Mutating an antibody Fv against a HicB family antitoxin

The target is a type II toxin-antitoxin system HicB family antitoxin from Chloroflexota: MTRYRLPIEIQFLEEGYYLATSPALPGFLVQAETVEEVLRLAPGVAQRLIEAMREKGVPLPQALQSIEPPFHAELLVPV

The starting Fv is: VH: QVQLVQSGAEVKKPGASVKVSCKASGYTFKSLVISWVRQAPGQGLEWMGVIVVPDYPLYAQKLQGRVTMTTDTSTSTAYMELRSLRSDDTAVYYCARWFNNHLRVWGQGTTVTVSS VL: DIQMTQSPSSLSASVGDRVTITCRASEDIKYELSWYQQKPGKAPKLLIYAADRLHTGVPSRFSGSGSGTDFTLTISSLQPEDFATYYCQQGFFLPTFGQGTKLEIK

Modelled complex:
């Protein structure tokens, strides 16, 4: 299984929802009412986009780097 | 409640360019995620692209190189410029609010006619 | 690119009829399908997103179903204001629209 590092940026829009984009994966867009829902949806949306690009023979962006262990991650922890 | 109001009809000659505006009326948000869709007379809808922020456009492949989509957040306005116009670019051009791969709020449309 | 094929291309029906329009994707698009209504001279209007989710303000007589490659828009009891052209749209990869289905009311 190949894993990719997907950097995302989550912005709050004044309309009352959040928008996630990625400089490493053009076309990655996730909108939801909460940051938690954005984070829940993001992996699936990214995976479907990458799968579609492979199926259509479109090269993955060079900025999308495959990674191997050890992994580094950060969590948003609500309290 | 957001409304999208587009600029008026345009008549152009082949080889010219057109720039259509799309203003979010009653919109106070700092970001516009706007997609553009066109419709030739008697034809179906054709997705042209989406602009998320000034530096994050995504265009339909057939239009790559001829289209530029921008936003001006200070005026809540999105723009679509199509260059090197051909007669088959005659269409109604719509802007629409992009949301998770679908188009929620649509502008009224801008008719662009390309003829000699 | 993902081709979207609608059936039928046109149909005529009477007020009160149940109408079914289908949309077929050239490849698996999961649930990433939307339906739009367009009346002559007007912009399209979103009806259904994510295959079966009704957009706010859309009458409950409209419903969507399907996943993968085969999708259906149903109008349970046709009303005079439903005279329009209907489009499906995939959002899975580089959005594309179906060619449209024109609904004429007898």
């Amino acid at each position: 299984m190949t894993r990719y590092r997907l950097p995302i940026e989550i912005q709050f829009l004044e309309e009352g929802y959040y928008l996630a984009t990625s400089p490493a994966l053009p076309g990655f867009l996730v909108q939801a009412e909460t940051v938690e829902e954005v984070l829940r949806l993001a992996p699936g949306v990214a995976q479907r986009l990458i799968e579609a690009m492979r199926e259509k023979g479109v090269p993955l962006p060079q900025a999308l780097q495959s990674i191997e262990p050890p992994f580094h991650a950060e969590l948003l922890v609500p309290v | 409640q957001v409304q999208l109001v587009q600029s008026g009809a345009e008549v152009k000659k082949p080889g010219a360019s057109v720039k259509v505006s799309c203003k979010a009326s009653g919109y106070t948000f700092k970001s516009l995620v706007i997609s553009w869709v066109r419709q030739a007379p008697g034809q179906g809808l054709e997705w042209m692209g989406v602009i998320v922020v000034p530096d994050y456009p995504l265009y339909a492949q057939k239009l790559q190189g001829r289209v530029t989509m921008t936003t001006d957040t200070s005026t809540s306005t999105a723009y679509m410029e199509l260059r090197s116009l051909r007669s088959d670019d005659t269409a109604v051009y719509y802007c629409a609010r992009w949301f998770n791969n679908h188009l929620r709020v649509w502008g009224q449309g801008t008719t662009v006619t390309v003829s000699s | 690119d993902i081709q979207m094929t609608q059936s039928p291309s046109s149909l005529s029906a009477s007020v009160g009829d149940r109408v079914t329009i289908t949309c077929r994707a050239s490849e698996d698009i999961k649930y990433e399908l939307s339906w739009y209504q367009q009346k002559p001279g007007k912009a399209p209007k979103l009806l259904i997103y994510a295959a079966d989710r009704l957009h706010t303000g859309v009458p409950s007589r409209f419903s969507g179903s399907g996943s993968g490659t085969d999708f259906t828009l149903t109008i349970s009891s046709l009303q005079p204001e439903d005279f329009a052209t209907y489009y499906c749209q995939q959002g899975f990869f580089l959005p594309t629209f179906g060619q449209g289905t024109k609904l004429e009311i007898k």

The site spans strand and loop residues between target Leu13 and Glu33, plus a helical face from Glu37 to Lys56, and mixes hydrophobic and charged side chains. Binder residues are labelled VH or VL, with numbering sequential along each chain. Each trial is compared with the baseline, the best design so far. All structures and outcomes here are computed predictions, not laboratory measurements.

1. VH Phe29Leu/VL Glu27Arg shrinks a residue lying against target Glu14 and Glu15 and reverses a charge that has no stable partner. The short version: likely worse binding. The variant cannot be placed reliably on the target, and neither mutation can be singled out.

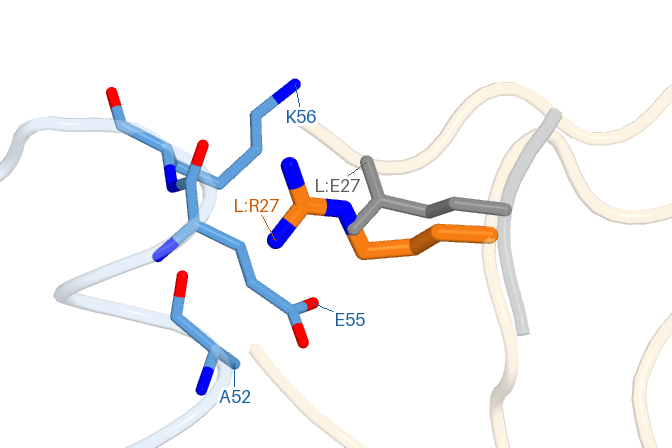
VL Glu27Arg on the baseline pose, with the old side chain gray, the new one orange and target Ala52, Glu55 and Lys56 blue. In every panel, a dashed line is a polar contact in that particular model; the discussion ignores those that don't recur across predictions.

2. VH Asn100Leu replaces a CDR-H3 residue that only grazes target Gln31. What it does, basically, is leave predicted binding as it was. The leucine meets target Tyr17, Gln31 and Ala32, and its backbone hydrogen-bonds to Gln31. However, VH Phe29 loses target Glu15 and VH Val52 shifts from target Leu29 to Leu19, so gains and losses may cancel.

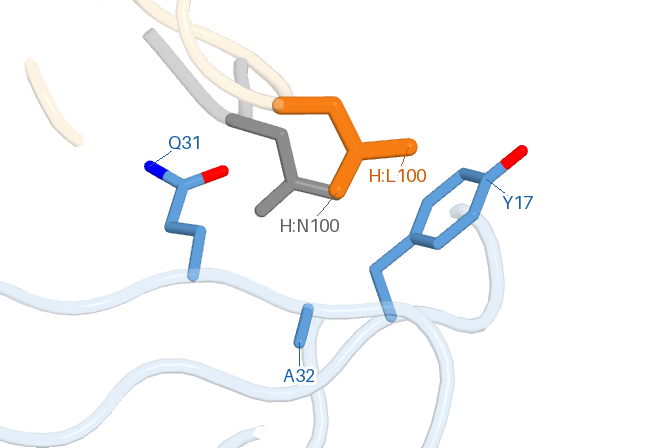
VH Asn100Leu with target Tyr17, Gln31 and Ala32.

3. VH Trp98Tyr/VL Phe93Ser changes two aromatics, the first resting on target Leu29, the second on target Leu49 and Ala52. Should both be made, recognition is expected to deteriorate. No dependable complex emerges. Lost hydrophobic burial at either position could be responsible.

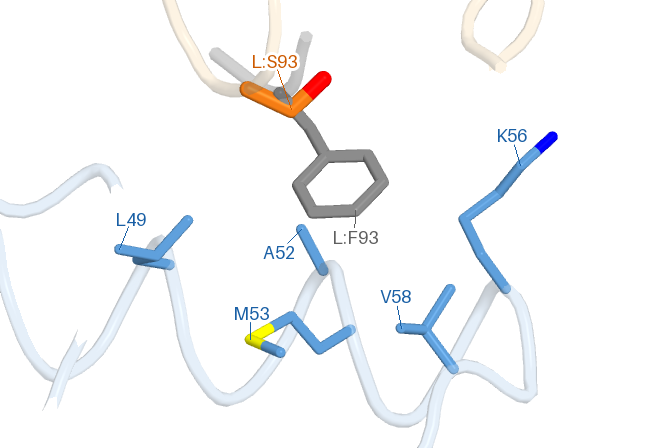
VL Phe93Ser on the baseline pose, near target Leu49, Ala52 and Met53.

4. VL Phe92Tyr adds a hydroxyl to a CDR-L3 ring with no consistent target contact. The predicted effect on binding is neutral. The tyrosine settles against target Gly44 and Val45, while VH Phe29 loses target Glu15, perhaps an even trade.

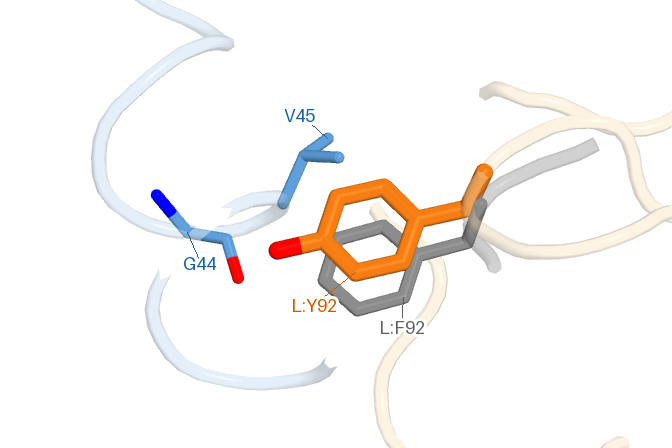
VL Phe92Tyr with target Gly44 and Val45.

5. VH Phe29Asp/VH Arg97Tyr replaces the ring beside target Glu14 and Glu15 and the arginine salt-bridged to Glu15. So, variant versus baseline: the variant is predicted to bind more weakly. Its pose is uncertain, but adding a negative charge and removing a positive one beside two glutamates is plausibly unfavorable.

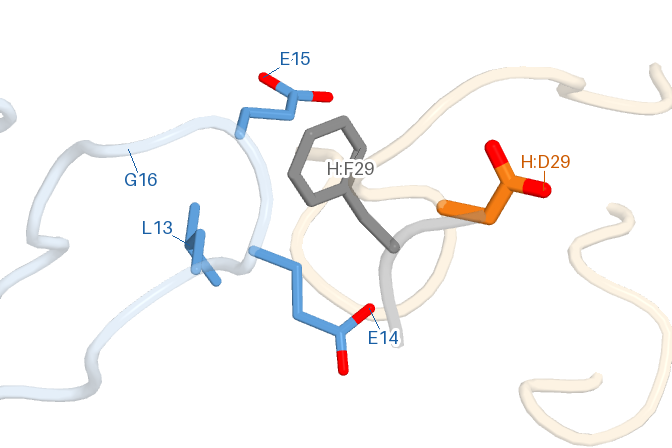
VH Phe29Asp on the baseline pose, near target Glu14 and Glu15.

6. VL Phe93Val changes only the ring covering target Leu49 and Ala52. Predicted binding is worse than the baseline's, with no trustworthy pose. Valine is still hydrophobic, so this position probably needs the reach or broad face of the ring.

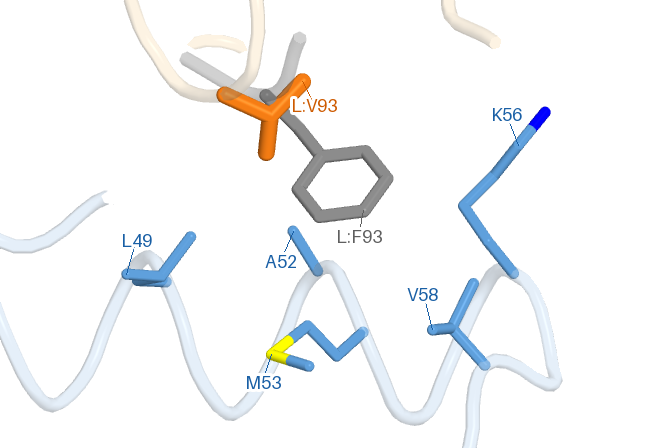
VL Phe93Val on the baseline pose, near target Leu49 and Ala52.

7. VH Tyr27Lys/VL Phe93Lys replaces a tyrosine hydrogen-bonded to target Glu15 and the same ring on target Leu49 and Ala52. In short, binding is likely worse. The binding mode is unresolved. Lysine seems a poor match for that nonpolar patch, though losing the tyrosine may also matter.

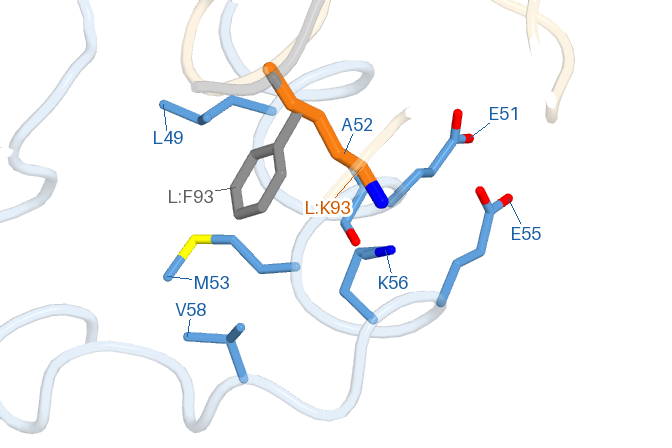
VL Phe93Lys on the baseline pose, near target Leu49, Ala52 and Lys56.

8. VH Val33Tyr/VH Asn100Thr alters two residues that just brush target Gln31. What the pair does is reduce predicted binding. There is no reliable pose, and such light contacts don't explain the drop. Crowding by the tyrosine is one guess.

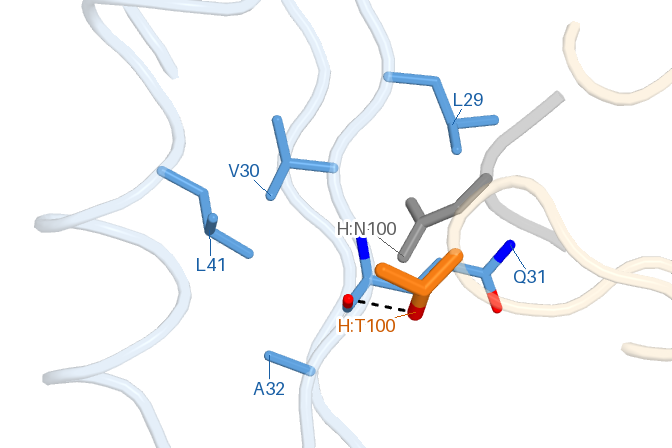
VH Asn100Thr with target Leu29, Gln31 and Ala32.

9. VH Arg97Asp/VL Glu27Tyr changes the salt-bridge partner of target Glu15 and a glutamate with no lasting contact. With these mutations, recognition is expected to deteriorate. No clear complex is modelled. Repulsion between the aspartate and target Glu15 is plausible, but the VL mutation could contribute.

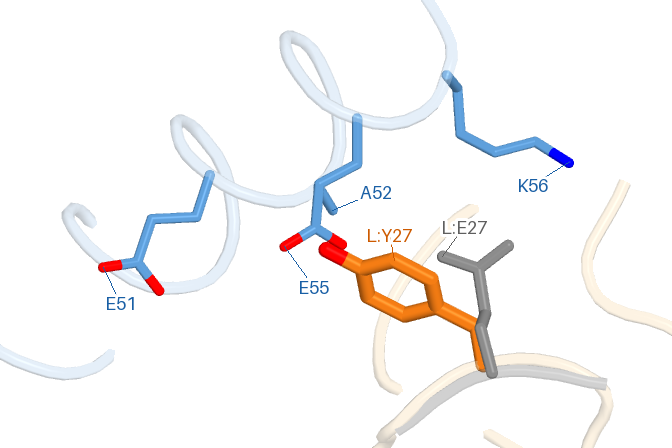
VL Glu27Tyr on the baseline pose, near target Glu51, Ala52 and Glu55.

10. VL Tyr31Pro/VL Phe93Ser replaces a CDR-L1 tyrosine without a regular partner and the ring on target Leu49 and Ala52. The computed effect on binding is negative, and the placement is uncertain. Losing the ring may be enough, although proline could also distort its loop.

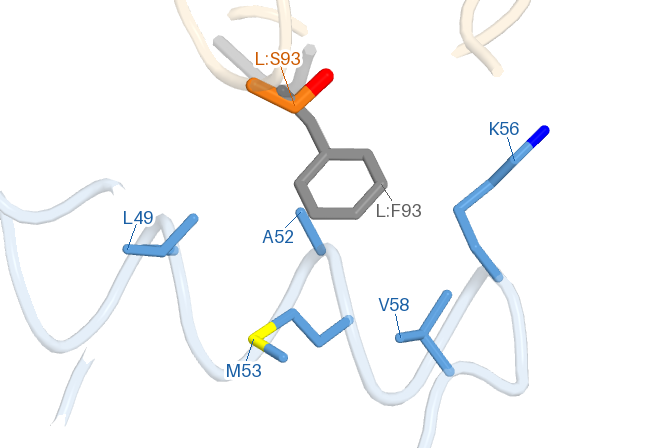
VL Phe93Ser on the baseline pose, beside target Leu49, Ala52 and Val58.

11. VL Phe93Ser now comes alone, again at the contact with target Leu49 and Ala52. Against the baseline, this variant is predicted to bind more weakly. It too lacks a convincing pose. Serine is therefore sufficient for a loss without its companions from trials 3 and 10, probably because it leaves the hydrophobic patch uncovered.

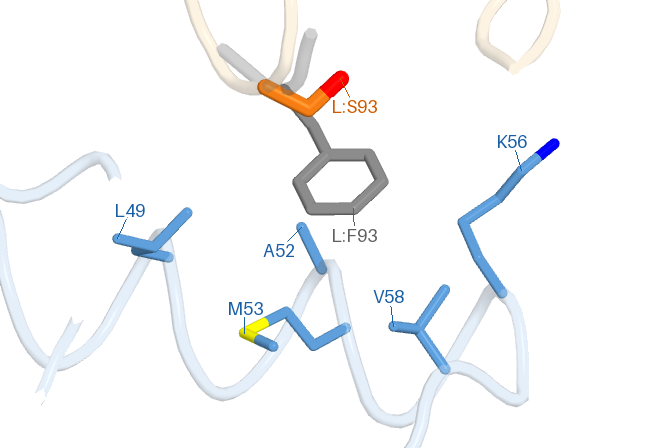
VL Phe93Ser on the baseline pose, with target Leu49, Ala52 and Lys56.

12. VH Phe99Ser removes a CDR-H3 ring that leans on target Tyr17. Predicted binding is on par with the baseline's. Serine still touches Tyr17, VH Val52 reaches target Leu19, VH Tyr56 hydrogen-bonds to the target Phe28 backbone, and VL Tyr31 to target Glu37. Either this ring contributes little or those contacts compensate.

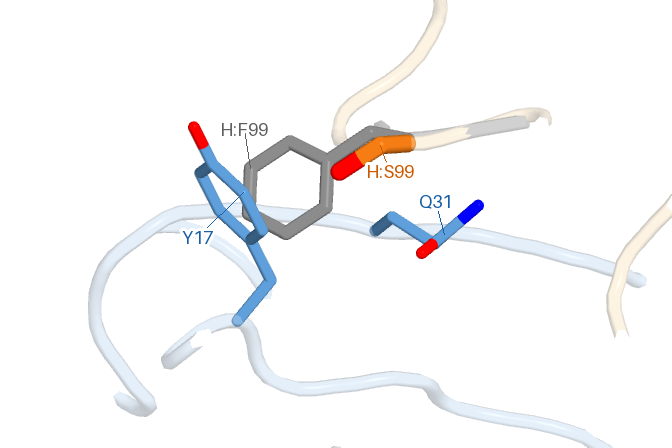
VH Phe99Ser with target Tyr17 and Gln31.

13. VH Val52Gln/VH Leu58Ile changes CDR-H2, where the valine contacts target Leu29 and the leucine skims target Gly27. The short version: likely worse binding. No pose is well supported. A polar amide may suit the nonpolar contact poorly, but the isoleucine's share is unknown.

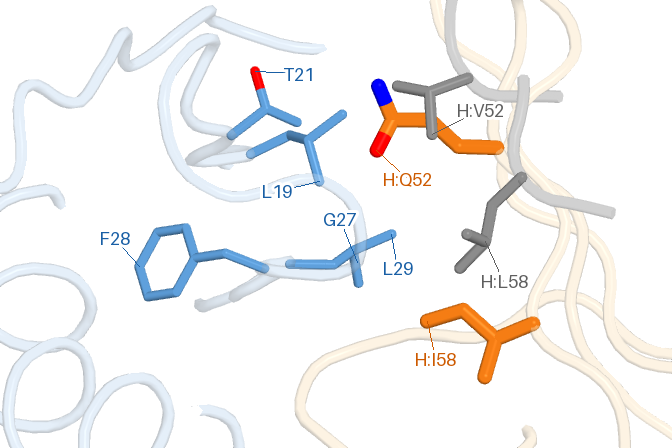
VH Val52Gln/VH Leu58Ile with target Leu19, Gly27 and Leu29.

14. VH Phe29His puts a more polar ring in place of the one against target Glu14 and Glu15. Basically, it leaves predicted binding as it was. Histidine keeps both contacts, VH Val52 picks up target Leu19, and VH Asn100 hydrogen-bonds to the target Ala32 backbone. Either flat ring apparently serves. The baseline is still the starting Fv.

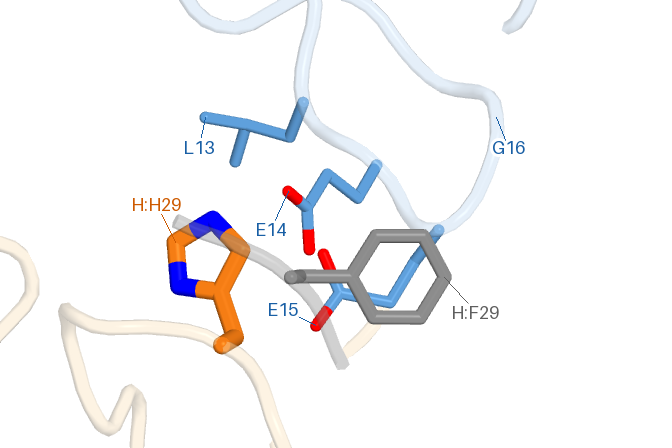
VH Phe29His with target Leu13, Glu14 and Glu15.

15. VL Glu32Leu swaps a CDR-L1 acid with no persistent contact for a hydrophobic residue. Should it be made, recognition is predicted to improve greatly, and this variant becomes the baseline. The leucine sits against target Leu41. VH Val52 gains target Leu19, VH Tyr56 hydrogen-bonds to the target Phe28 backbone and VL Tyr31 to target Glu37, while VH Phe29 loses target Glu15. Those same gains appear in trial 12 without benefit, so the likelier causes are covering Leu41 and removing a negative charge from the neighborhood of target Glu37.

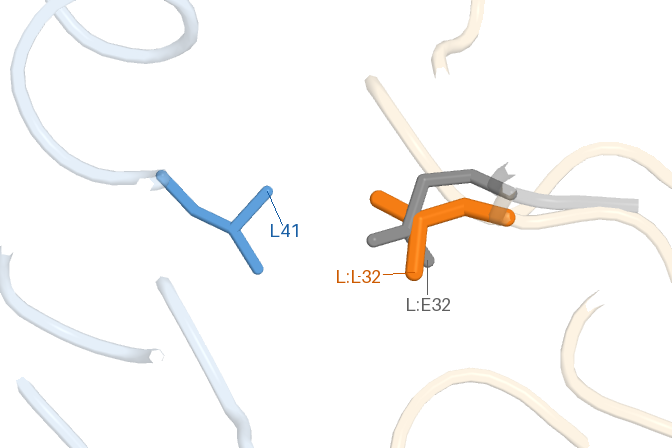
VL Glu32Leu with target Leu41.

16. VH Leu32Lys, on the new baseline, adds a charge at a CDR-H1 position that doesn't regularly touch the target. The predicted effect is neutral. Lysine forms a salt bridge with target Glu14, while VH Asn100 loses a hydrogen bond to target Glu33. The bridge may only just repay that loss and the cost of stripping water from the charges.

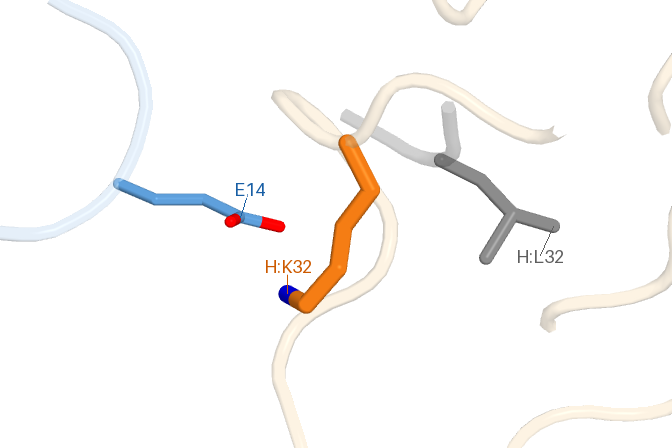
VH Leu32Lys with target Glu14.

17. VH Phe99Pro replaces a ring that now contacts target Glu15 and Tyr17. So, variant versus baseline: they are predicted to bind about the same. Proline meets target Leu29 and Gln31, VH His102 takes up target Tyr17, and VH Tyr56 hydrogen-bonds to the backbone of target Ser22 and Leu25. VH Asn100 and Asn101 lose their bonds to target Glu33 and Gln31, respectively. The loop seems able to rearrange at little net cost, and the baseline stays.

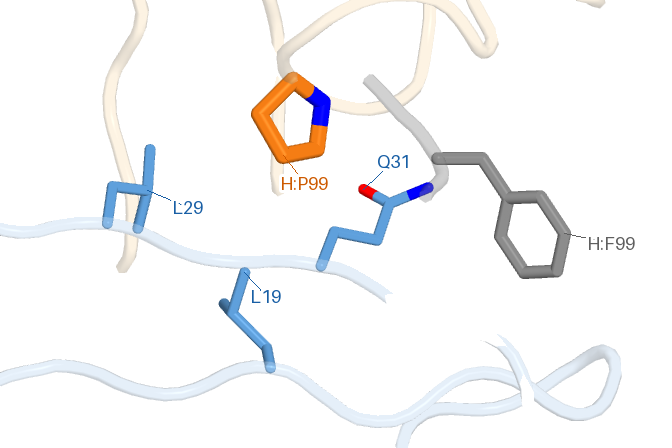
VH Phe99Pro with target Leu19, Leu29 and Gln31.

18. VH Val33Leu/VL Phe92Tyr changes a valine that scarcely reaches target Leu13 and a ring now lying on target Gly44, Val45 and Arg48. Predicted binding is better than the baseline's, and both mutations are kept. The leucine reaches target Leu19, while the tyrosine stays on Val45 and hydrogen-bonds to the Gly44 backbone. Extra burial and the new bond could both help. VL Phe92Tyr is neutral in trial 4, but on a different baseline, so the credit cannot be assigned.

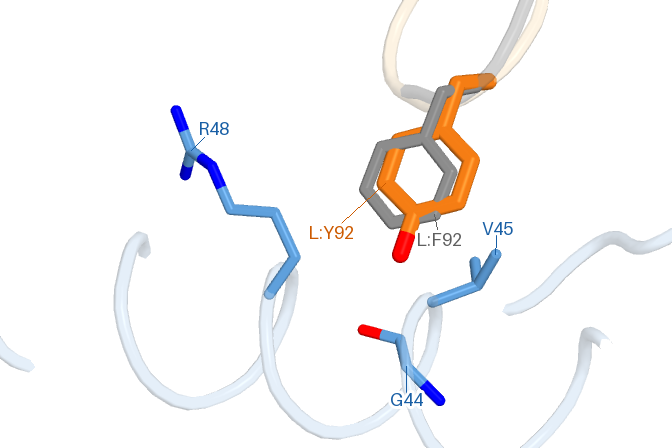
VL Phe92Tyr with target Gly44, Val45 and Arg48.

The best design overall carries VH Val33Leu/VL Glu32Leu/VL Phe92Tyr, has a confidently modelled interface and is predicted to bind far better than the start: VH: QVQLVQSGAEVKKPGASVKVSCKASGYTFKSLLISWVRQAPGQGLEWMGVIVVPDYPLYAQKLQGRVTMTTDTSTSTAYMELRSLRSDDTAVYYCARWFNNHLRVWGQGTTVTVSS VL: DIQMTQSPSSLSASVGDRVTITCRASEDIKYLLSWYQQKPGKAPKLLIYAADRLHTGVPSRFSGSGSGTDFTLTISSLQPEDFATYYCQQGYFLPTFGQGTKLEIK

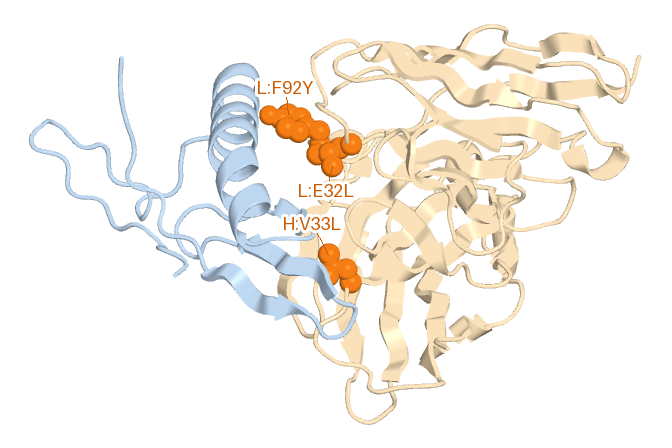
The final complex, with the target pale blue, the binder pale orange and the side chains changed from the start as orange spheres.

So what does this target want? Along the helical face, the predictions favor hydrophobic cover: leucine at VL 32 on target Leu41, phenylalanine at VL 93 on target Leu49 and Ala52, and an aromatic at VL 92 by target Gly44 and Val45. On the strands, the favored design puts aliphatic VH Leu33 and Val52 against target Leu19, while VH Tyr56, Asn100 and Asn101 hydrogen-bond to nearby loop and strand residues.

Around that core, it pairs VH Arg97 with target Glu15, VL Glu27 with target Arg48, VL Arg53 with target Glu33 and VL Tyr31 with target Glu37, though none of these is tested alone. VH 99 tolerates serine or proline, and VH 29 histidine. The predictions argue against a small or polar residue at VL 93 and against glutamate at VL 32. Less certainly, since the evidence comes from paired mutations, they also disfavor acids facing target Glu14 and Glu15 and a polar residue at VH 52.